# Nanobody replacements against Citreimonas salinaria argininosuccinate lyase

The target was a sequence annotated as argininosuccinate lyase from Citreimonas salinaria, possibly a single domain of it. The site consisted mostly of strands and loops, with many acidic side chains among aromatic ones.

Target sequence: MTRLVLISCFSAVCLSTSALAQDTFTLDNNTGYTITAVFAAPSEDDDWGPNILGERIAHRETMEVTLDTETSGCMWDLRYEFSDGEFFEEYEVDVCRISGESYILE

Starting nanobody: EVQLVESGGGLVQTGGSLRLSCTASGSDVPPRSMGWYRQVPGTQYELVAGISRAGIKLYEDSVKGRFTISRDNAKNTLYLQMNSLKPEDTGMYYCAGNFGTDRDRSWGQGTQVTVSS

Predicted complex (target, then binder):
């Protein structure tokens, strides 16, 4: 029978769909400030955990954020800290749904 | 202690406008991070728009160009101007925010928005 089985995912026998086990979105910093830290926690957790940025994100720069949705599920709270000492938080983000998308902070 | 009270919801026709307000009370400090969330019963909340104390904003793609978030820090009030409303915008709208401590989130009780065709 055909390579159609391979085509309909099954290079997923090679698990090319396993790239969906971690979800990545892009932060686009258009705020005029530097993003100094990013925190992500499953929405049911009480703690933020560690800063997940390796480097700060300057104004007009972008960075990919990758979260372990396989272990912790799709629903996350996010916190972004800025060089002016303020922050922005968002709750109940479905990281699985927004995979591959850009969040523009402006 | 901290209370968020939403107002301005109601029934409106497709293409209409509503302005939601959320007033914070019971805190000695201004709200830091705030946002509007909406929910159709039986689903998870979804961010509609968020704003930092300095005015940094984020909008969900489906509302960009139609909704405008703003805040008046002197009045501890958050606003959502909703224009060109669609039936898909129907839901319970909640105000939520952080008032200055780690994971110190507060949620309002919600205001219903219903958009009829």
């Amino acid at each position: 029978m055909t390579r159609l089985v391979l085509i309909s995912c099954f290079s997923a026998v090679c698990l090319s769909t396993s790239a969906l086990a971690q979800d990545t979105f892009t932060l686009d910093n258009n705020t005029g400030y530097t993003i100094t830290a990013v925190f992500a926690a499953p929405s049911e957790d009480d703690d933020w955990g560690p800063n997940i940025l390796g480097e700060r994100i300057a104004h007009r720069e972008t960075m990919e954020v990758t979260l372990d949705t396989e272990t912790s599920g799709c629903m996350w709270d996010l916190r972004y800290e800025f060089s002016d000492g303020e922050f922005f938080e968002e709750y109940e983000v479905d990281v699985c749904r927004i995979s591959g998308e850009s969040y523009i902070l402006e | 202690e901290v209370q968020l009270v939403e107002s301005g919801g109601g029934l409106v026709q497709t293409g209409g406008s509503l302005r939601l307000s959320c007033t914070a009370s019971g805190s000695d400090v201004p709200p830091r991070s705030m946002g509007w969330y909406r929910q159709v019963p039986g689903t998870q909340y979804e961010l509609v728009a968020g704003i930092s104390r300095a005015g940094i904003k984020l909008y969900e793609d489906s509302v960009k160009g139609r909704f405008t978030i703003s805040r008046d820090n002197a009045k501890n009030t958050l606003y959502l101007q909703m224009n060109s409303l669609k039936p898909e915008d129907t839901g319970m709208y909640y105000c939520a925010g952080n008032f200055g401590t780690d994971r110190d989130r507060s949620w309002g009780q919600g205001t219903q928005v219903t958009v009829s065709s």

Every binding outcome here came from scoring the interface of a predicted structure, so neither structures nor outcomes were measured. Numbering is sequential along each chain, not by an antibody scheme, and residues belong to the nanobody unless marked as the target's.

Initially, CDR1 lay along target residues Gly85 to Glu89, CDR2 covered a hydrophobic patch around target Phe82 and Phe88, and CDR3 reached target Asp45 to Trp48 and Asp77.

## Lys57Arg/Arg103Lys/Arg105Met

Predicted affinity fell sharply for this mutant, so the starting design stayed. In CDR3, Met105 still touched target Tyr91 but could not form arginine's salt bridge to target Asp77. Lys103 kept its own bridge while losing contact with target Asp46 and Asp47, and Arg57 in CDR2 kept a backbone hydrogen bond to target Glu106. Removing a positive charge from an acidic site plausibly contributed.

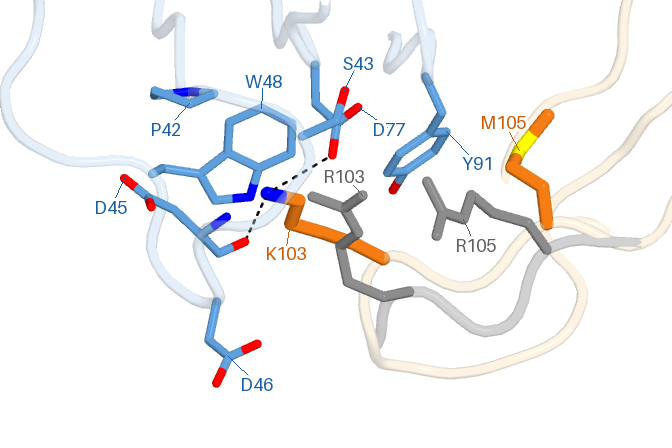
Arg103Lys/Arg105Met near target Trp48, Asp77 and Tyr91, with the old binder laid onto the new pose, old side chains gray, new ones orange and target residues blue. These views use one predicted model apiece and draw its polar contacts as dashes; some don't hold up in repeat predictions, and the text doesn't count them.

## Lys57Thr/Phe99Ser/Asp102Gly

Computed binding went up, making this mutant the best design so far. In CDR3, Asp102 had only grazed target Trp48, whereas Gly102 hydrogen-bonded to it through the backbone. Added flexibility and one less acid beside an acidic loop may have helped, though no replacement was isolated. Thr57 preserved the backbone bond to target Glu106, and position 99 had no stable contact either way.

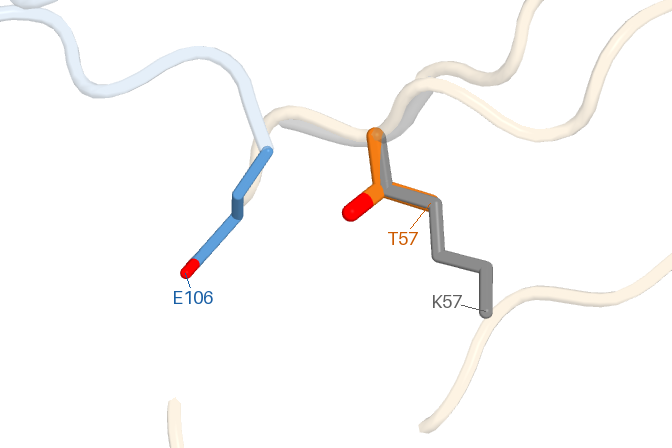
Lys57Thr beside target Glu106.

## Ser33Lys/Gly50Ser/Ala54Ser

This mutant was expected to be a much weaker binder and could not be placed reliably on the target. Ser33 in CDR1 had fitted against target Phe87 and Phe88 and bonded to the backbone of target Glu89, so lysine may have been too long. The two CDR2 positions had made only glancing contact.

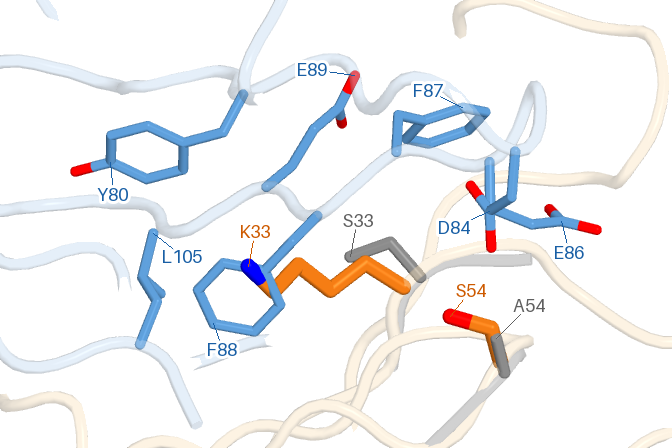
Ser33Lys/Ala54Ser laid onto the earlier pose, near target Asp84, Glu86, Phe87 and Phe88.

## Arg32Asp

The predicted effect of this CDR1 charge reversal was negative. Asp32 still rested on target Phe87 but lost arginine's salt bridge to target Glu86 and hydrogen bond to the target Gly85 backbone. Arg53 also lost its bridge to target Glu86, and new CDR2 hydrogen bonds to that residue apparently did not compensate.

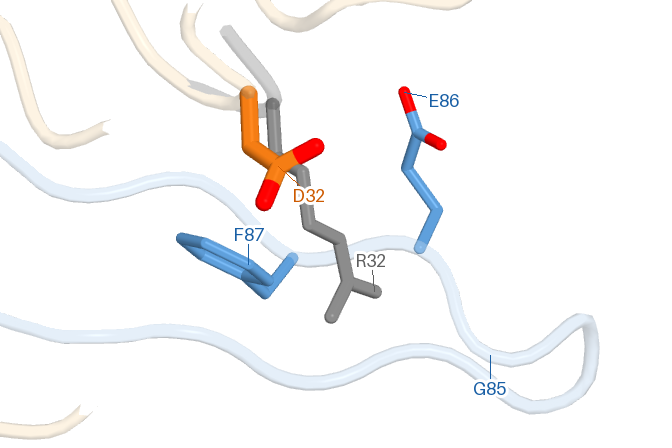
Arg32Asp beside target Gly85, Glu86 and Phe87.

## Ser52Tyr/Ala54Lys/Arg103Ile

Computed binding went down steeply, and no trustworthy complex emerged. Isoleucine could not supply Arg103's salt bridge to target Asp77 or its hydrogen bonds to the target backbone at Asp45 and Asp47. The two larger CDR2 side chains may also have crowded the interface.

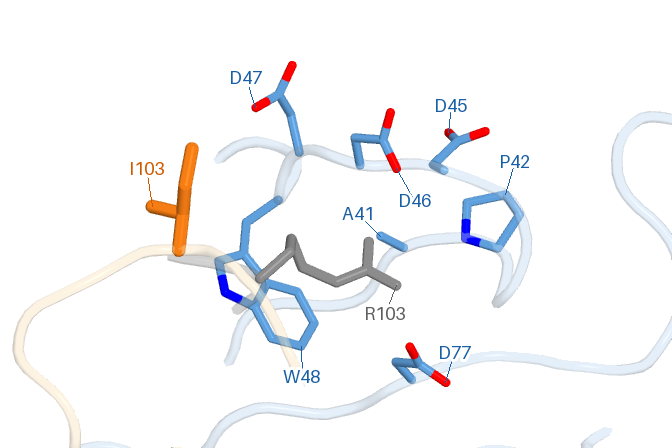
Arg103Ile among target Asp45, Asp47, Trp48 and Asp77.

## Ala54Asn

Predicted affinity rose with this single CDR2 replacement, which joined the best design so far. Alanine had hardly reached target Asp84 and Glu86, while asparagine hydrogen-bonded to the first and packed against the second. Its amide seemed to supply a donor at a suitable distance from the carboxylate.

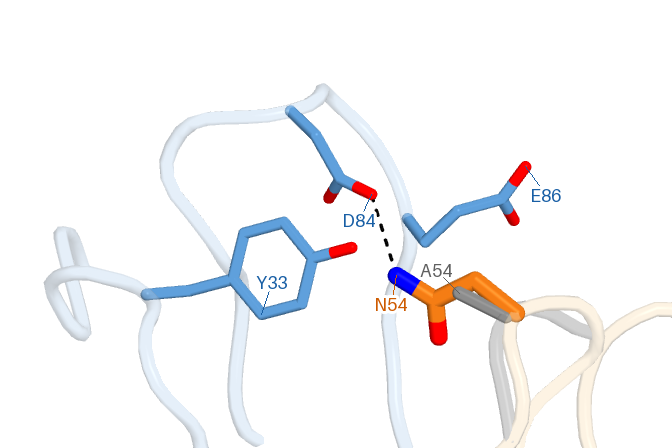
Ala54Asn beside target Tyr33, Asp84 and Glu86.

## Ser52Ala/Asn98Ser/Asp104Lys

This mutant was predicted to bind more tightly, and all three replacements were carried forward. Ser98 in CDR3 kept the hydrogen bond to target Glu89 but stopped packing against target Phe87. Ala52 remained marginal, and Ile56 gained contact with target Leu105. Lys104 had no steady partner, so the contacts explained little, although a more positive charge may have suited the acidic surface.

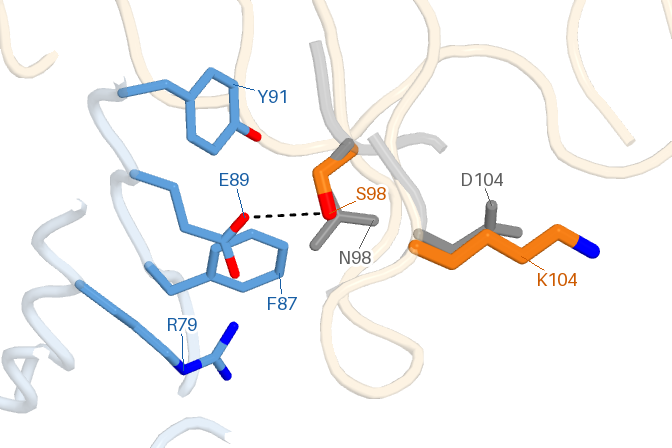
Asn98Ser/Asp104Lys with target Arg79, Phe87, Glu89 and Tyr91.

## Arg32Asp on the updated design

Predicted affinity fell relative to the best design so far. The bonds to target Gly85 and Glu86 disappeared again, and Asp32 now sat close to the like charge of that glutamate, suggesting repulsion as well.

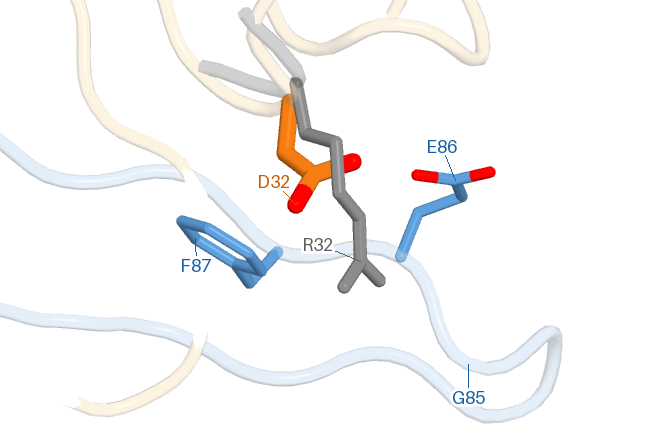
Arg32Asp with target Gly85, Glu86 and Phe87.

## Ser33Arg/Leu58Gly/Ser99Thr

The predicted effect was strongly negative, and the binding orientation became uncertain. A long side chain again replaced the closely fitted Ser33, while glycine removed the CDR2 leucine that had touched target Phe88, Tyr103 and Leu105. Either could have been responsible; Ser99 had only brushed the target.

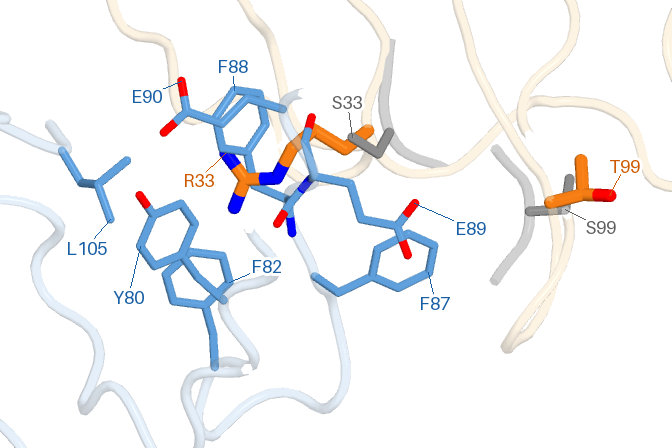
Ser33Arg/Ser99Thr laid onto the earlier pose, near target Phe87, Phe88 and Glu89.

## Val29Ser/Pro30Leu/Arg32Asp

Computed binding stayed about level, and the mutant was not adopted. Asp32 lost the same bonds as before, while CDR1 positions 29 and 30 made no lasting contact. The contacts did not explain why the reversal was tolerated here.

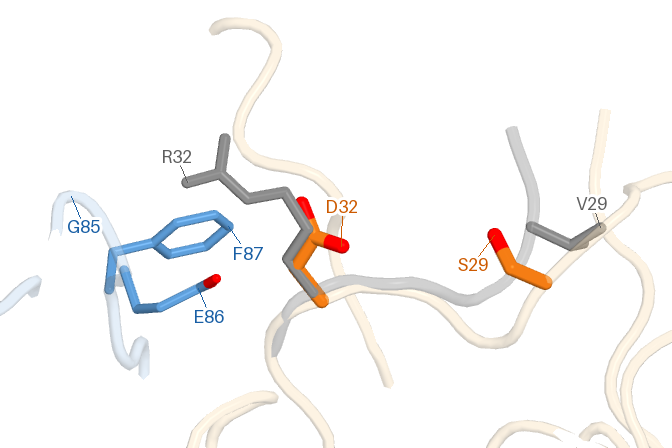
Val29Ser/Arg32Asp with target Gly85, Glu86 and Phe87.

## Asn54Lys/Ser98Asp/Ser99Arg

This combination was predicted to bind far more weakly. Lys54 lost the hydrogen bond to target Asp84 and the contact with target Tyr33. Asp98 exchanged the bond to target Glu89 for a backbone bond to target Tyr91, and Arg99 scarcely reached the target. Gly102 and Arg103 each lost a hydrogen bond too, suggesting a wider disturbance of CDR3.

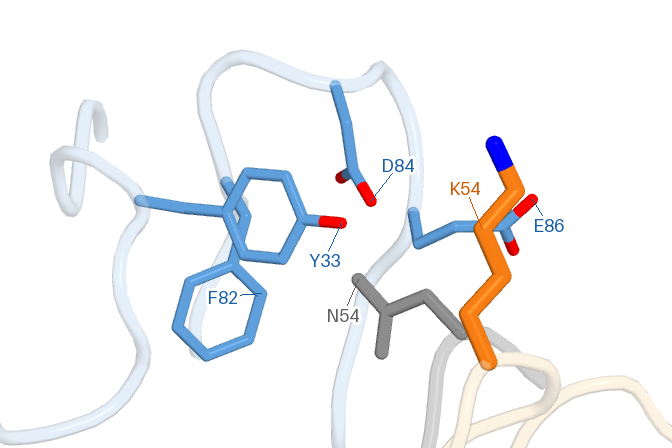
Asn54Lys near target Tyr33, Asp84 and Glu86.

## Ala52Ile/Leu58Ile/Arg103Lys

Computed binding went down for this mutant. Ile58 kept leucine's partners, and Lys103 kept the bridge to target Asp77. The bulkier Ile52 gained packing against target Phe82, Glu86, Phe87 and Phe88, but Ile56 lost target Phe82 and Leu105. Filling one space may have displaced a useful neighbor.

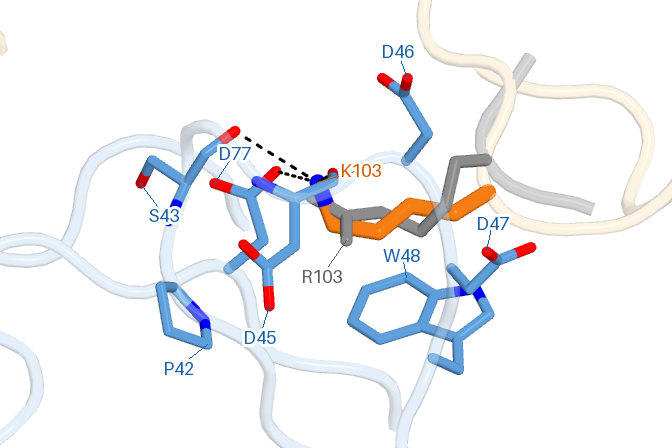
Arg103Lys among target Ser43, Asp45, Trp48 and Asp77.

## Arg32Phe/Leu58Val/Arg105Gln

These replacements were expected to give a weaker binder. All three kept their packing partners, but Phe32 and Gln105 gave up the salt bridges to target Glu86 and Asp77, respectively. Packing alone apparently did not substitute for charge pairing.

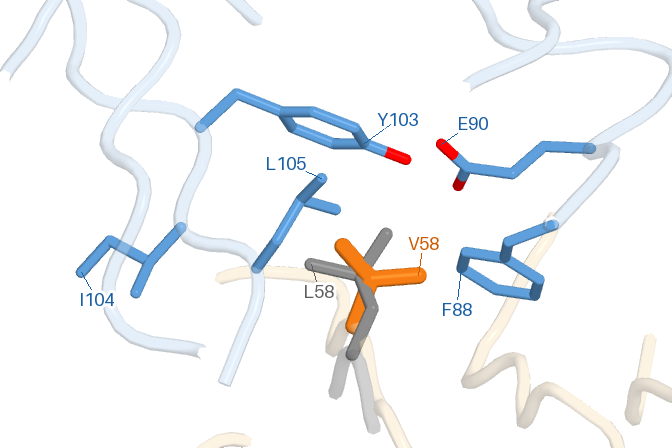
Leu58Val against target Phe88, Tyr103 and Leu105.

## Asp28Ser/Thr101Trp/Arg103Lys

Predicted affinity hardly moved, and the best design so far stayed. Positions 28 and 101 had no stable contacts before or after. Lys103 retained the bridge to target Asp77 and the bond to the target Asp45 backbone, suggesting that this lysine was not the main problem in earlier mutants.

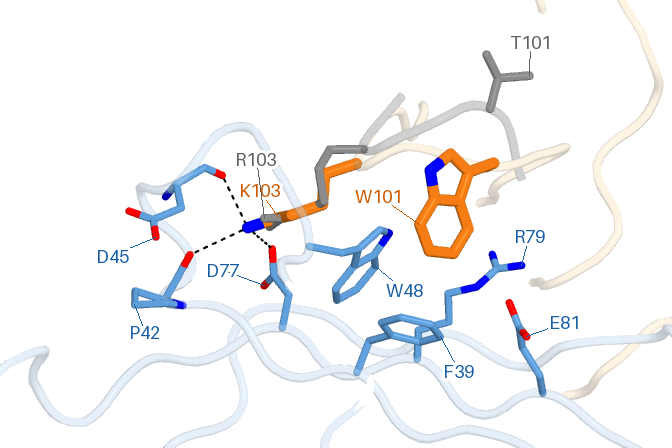
Thr101Trp/Arg103Lys with target Asp45, Trp48, Asp77 and Arg79.

## Ile56Val/Gly100Arg/Gly102Asn

The predicted effect was roughly neutral, and nothing was carried forward. Val56 kept isoleucine's partners, and Arg100 stayed peripheral. Asn102 lost the backbone bond to target Trp48 while Thr101 gained contact with target Arg79, so that bond was perhaps dispensable or compensated.

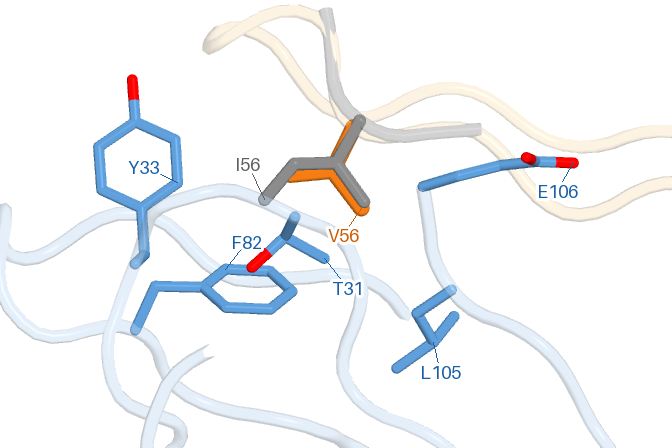
Ile56Val against target Thr31, Tyr33, Phe82 and Leu105.

## Asn54Lys/Gly100Asn/Arg105Phe

Predicted affinity fell by a wide margin. Lys54 formed a salt bridge to target Asp84, but neighboring Arg53 lost its bridge to target Glu86. Phe105 lay against target Tyr91 and Glu92 without pairing with target Asp77, and Asn100 had no steady contact. The lost bridges may have outweighed the new one.

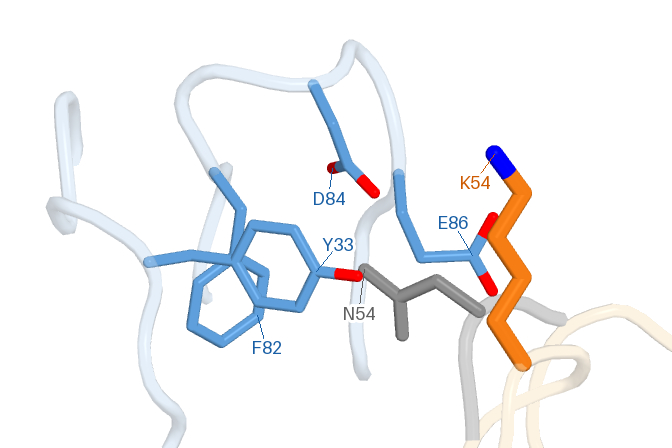
Asn54Lys with target Tyr33, Phe82, Asp84 and Glu86.

## Ile56Leu/Ser98Glu/Ser99Asn

Computed binding was essentially unchanged, so this mutant was not kept. Leu56 lost target Leu105, Glu98 traded the bond to target Glu89 for contacts with target Phe87 and Tyr91, and Asn99 had no stable partner. Gains and losses elsewhere may have balanced out.

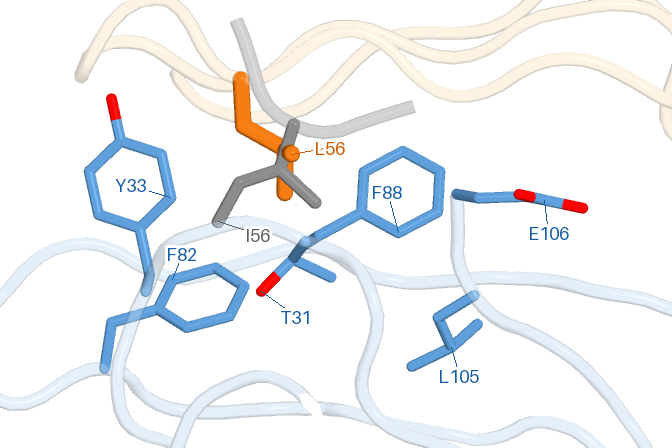
Ile56Leu near target Thr31, Tyr33, Phe82 and Leu105.

## The final design and what the target favored

The overall best was the Ser52Ala/Asn98Ser/Asp104Lys mutant, which also carried Lys57Thr/Phe99Ser/Asp102Gly and Ala54Asn. It had a confidently modelled interface and was predicted to bind far more tightly than the start.

Final nanobody: EVQLVESGGGLVQTGGSLRLSCTASGSDVPPRSMGWYRQVPGTQYELVAGIARNGITLYEDSVKGRFTISRDNAKNTLYLQMNSLKPEDTGMYYCAGSSGTGRKRSWGQGTQVTVSS

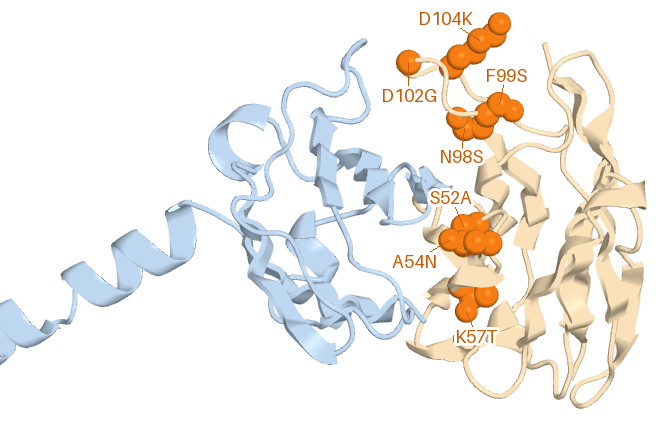
The final complex, with the target pale blue, the binder pale orange and side chains differing from the start as orange spheres.

The predictions favored positive side chains paired with particular target acids: Arg32 and Arg53 with target Glu86, and Arg103 and Arg105 with target Asp77. Lysine could be tolerated at 103. At 54 they favored asparagine, the only gain traced to a single replacement.

Hydrophobic packing complemented these bonds. Ile56 and Leu58 covered the patch around target Phe82, Phe88 and Leu105, with valine or leucine tolerated at 56, while framework Tyr37 and Trp107 met target Tyr91. Small residues appeared preferable at 33 and 52, and both combinations that removed a CDR3 aspartate raised predicted affinity.

The predictions argued against long side chains at 33, bulk at 52, lysine at 54, glycine at 58, losing the charge at 103 or 105, and usually aspartate at 32. Except for Arg32Asp, those cautions were inferred from combined replacements.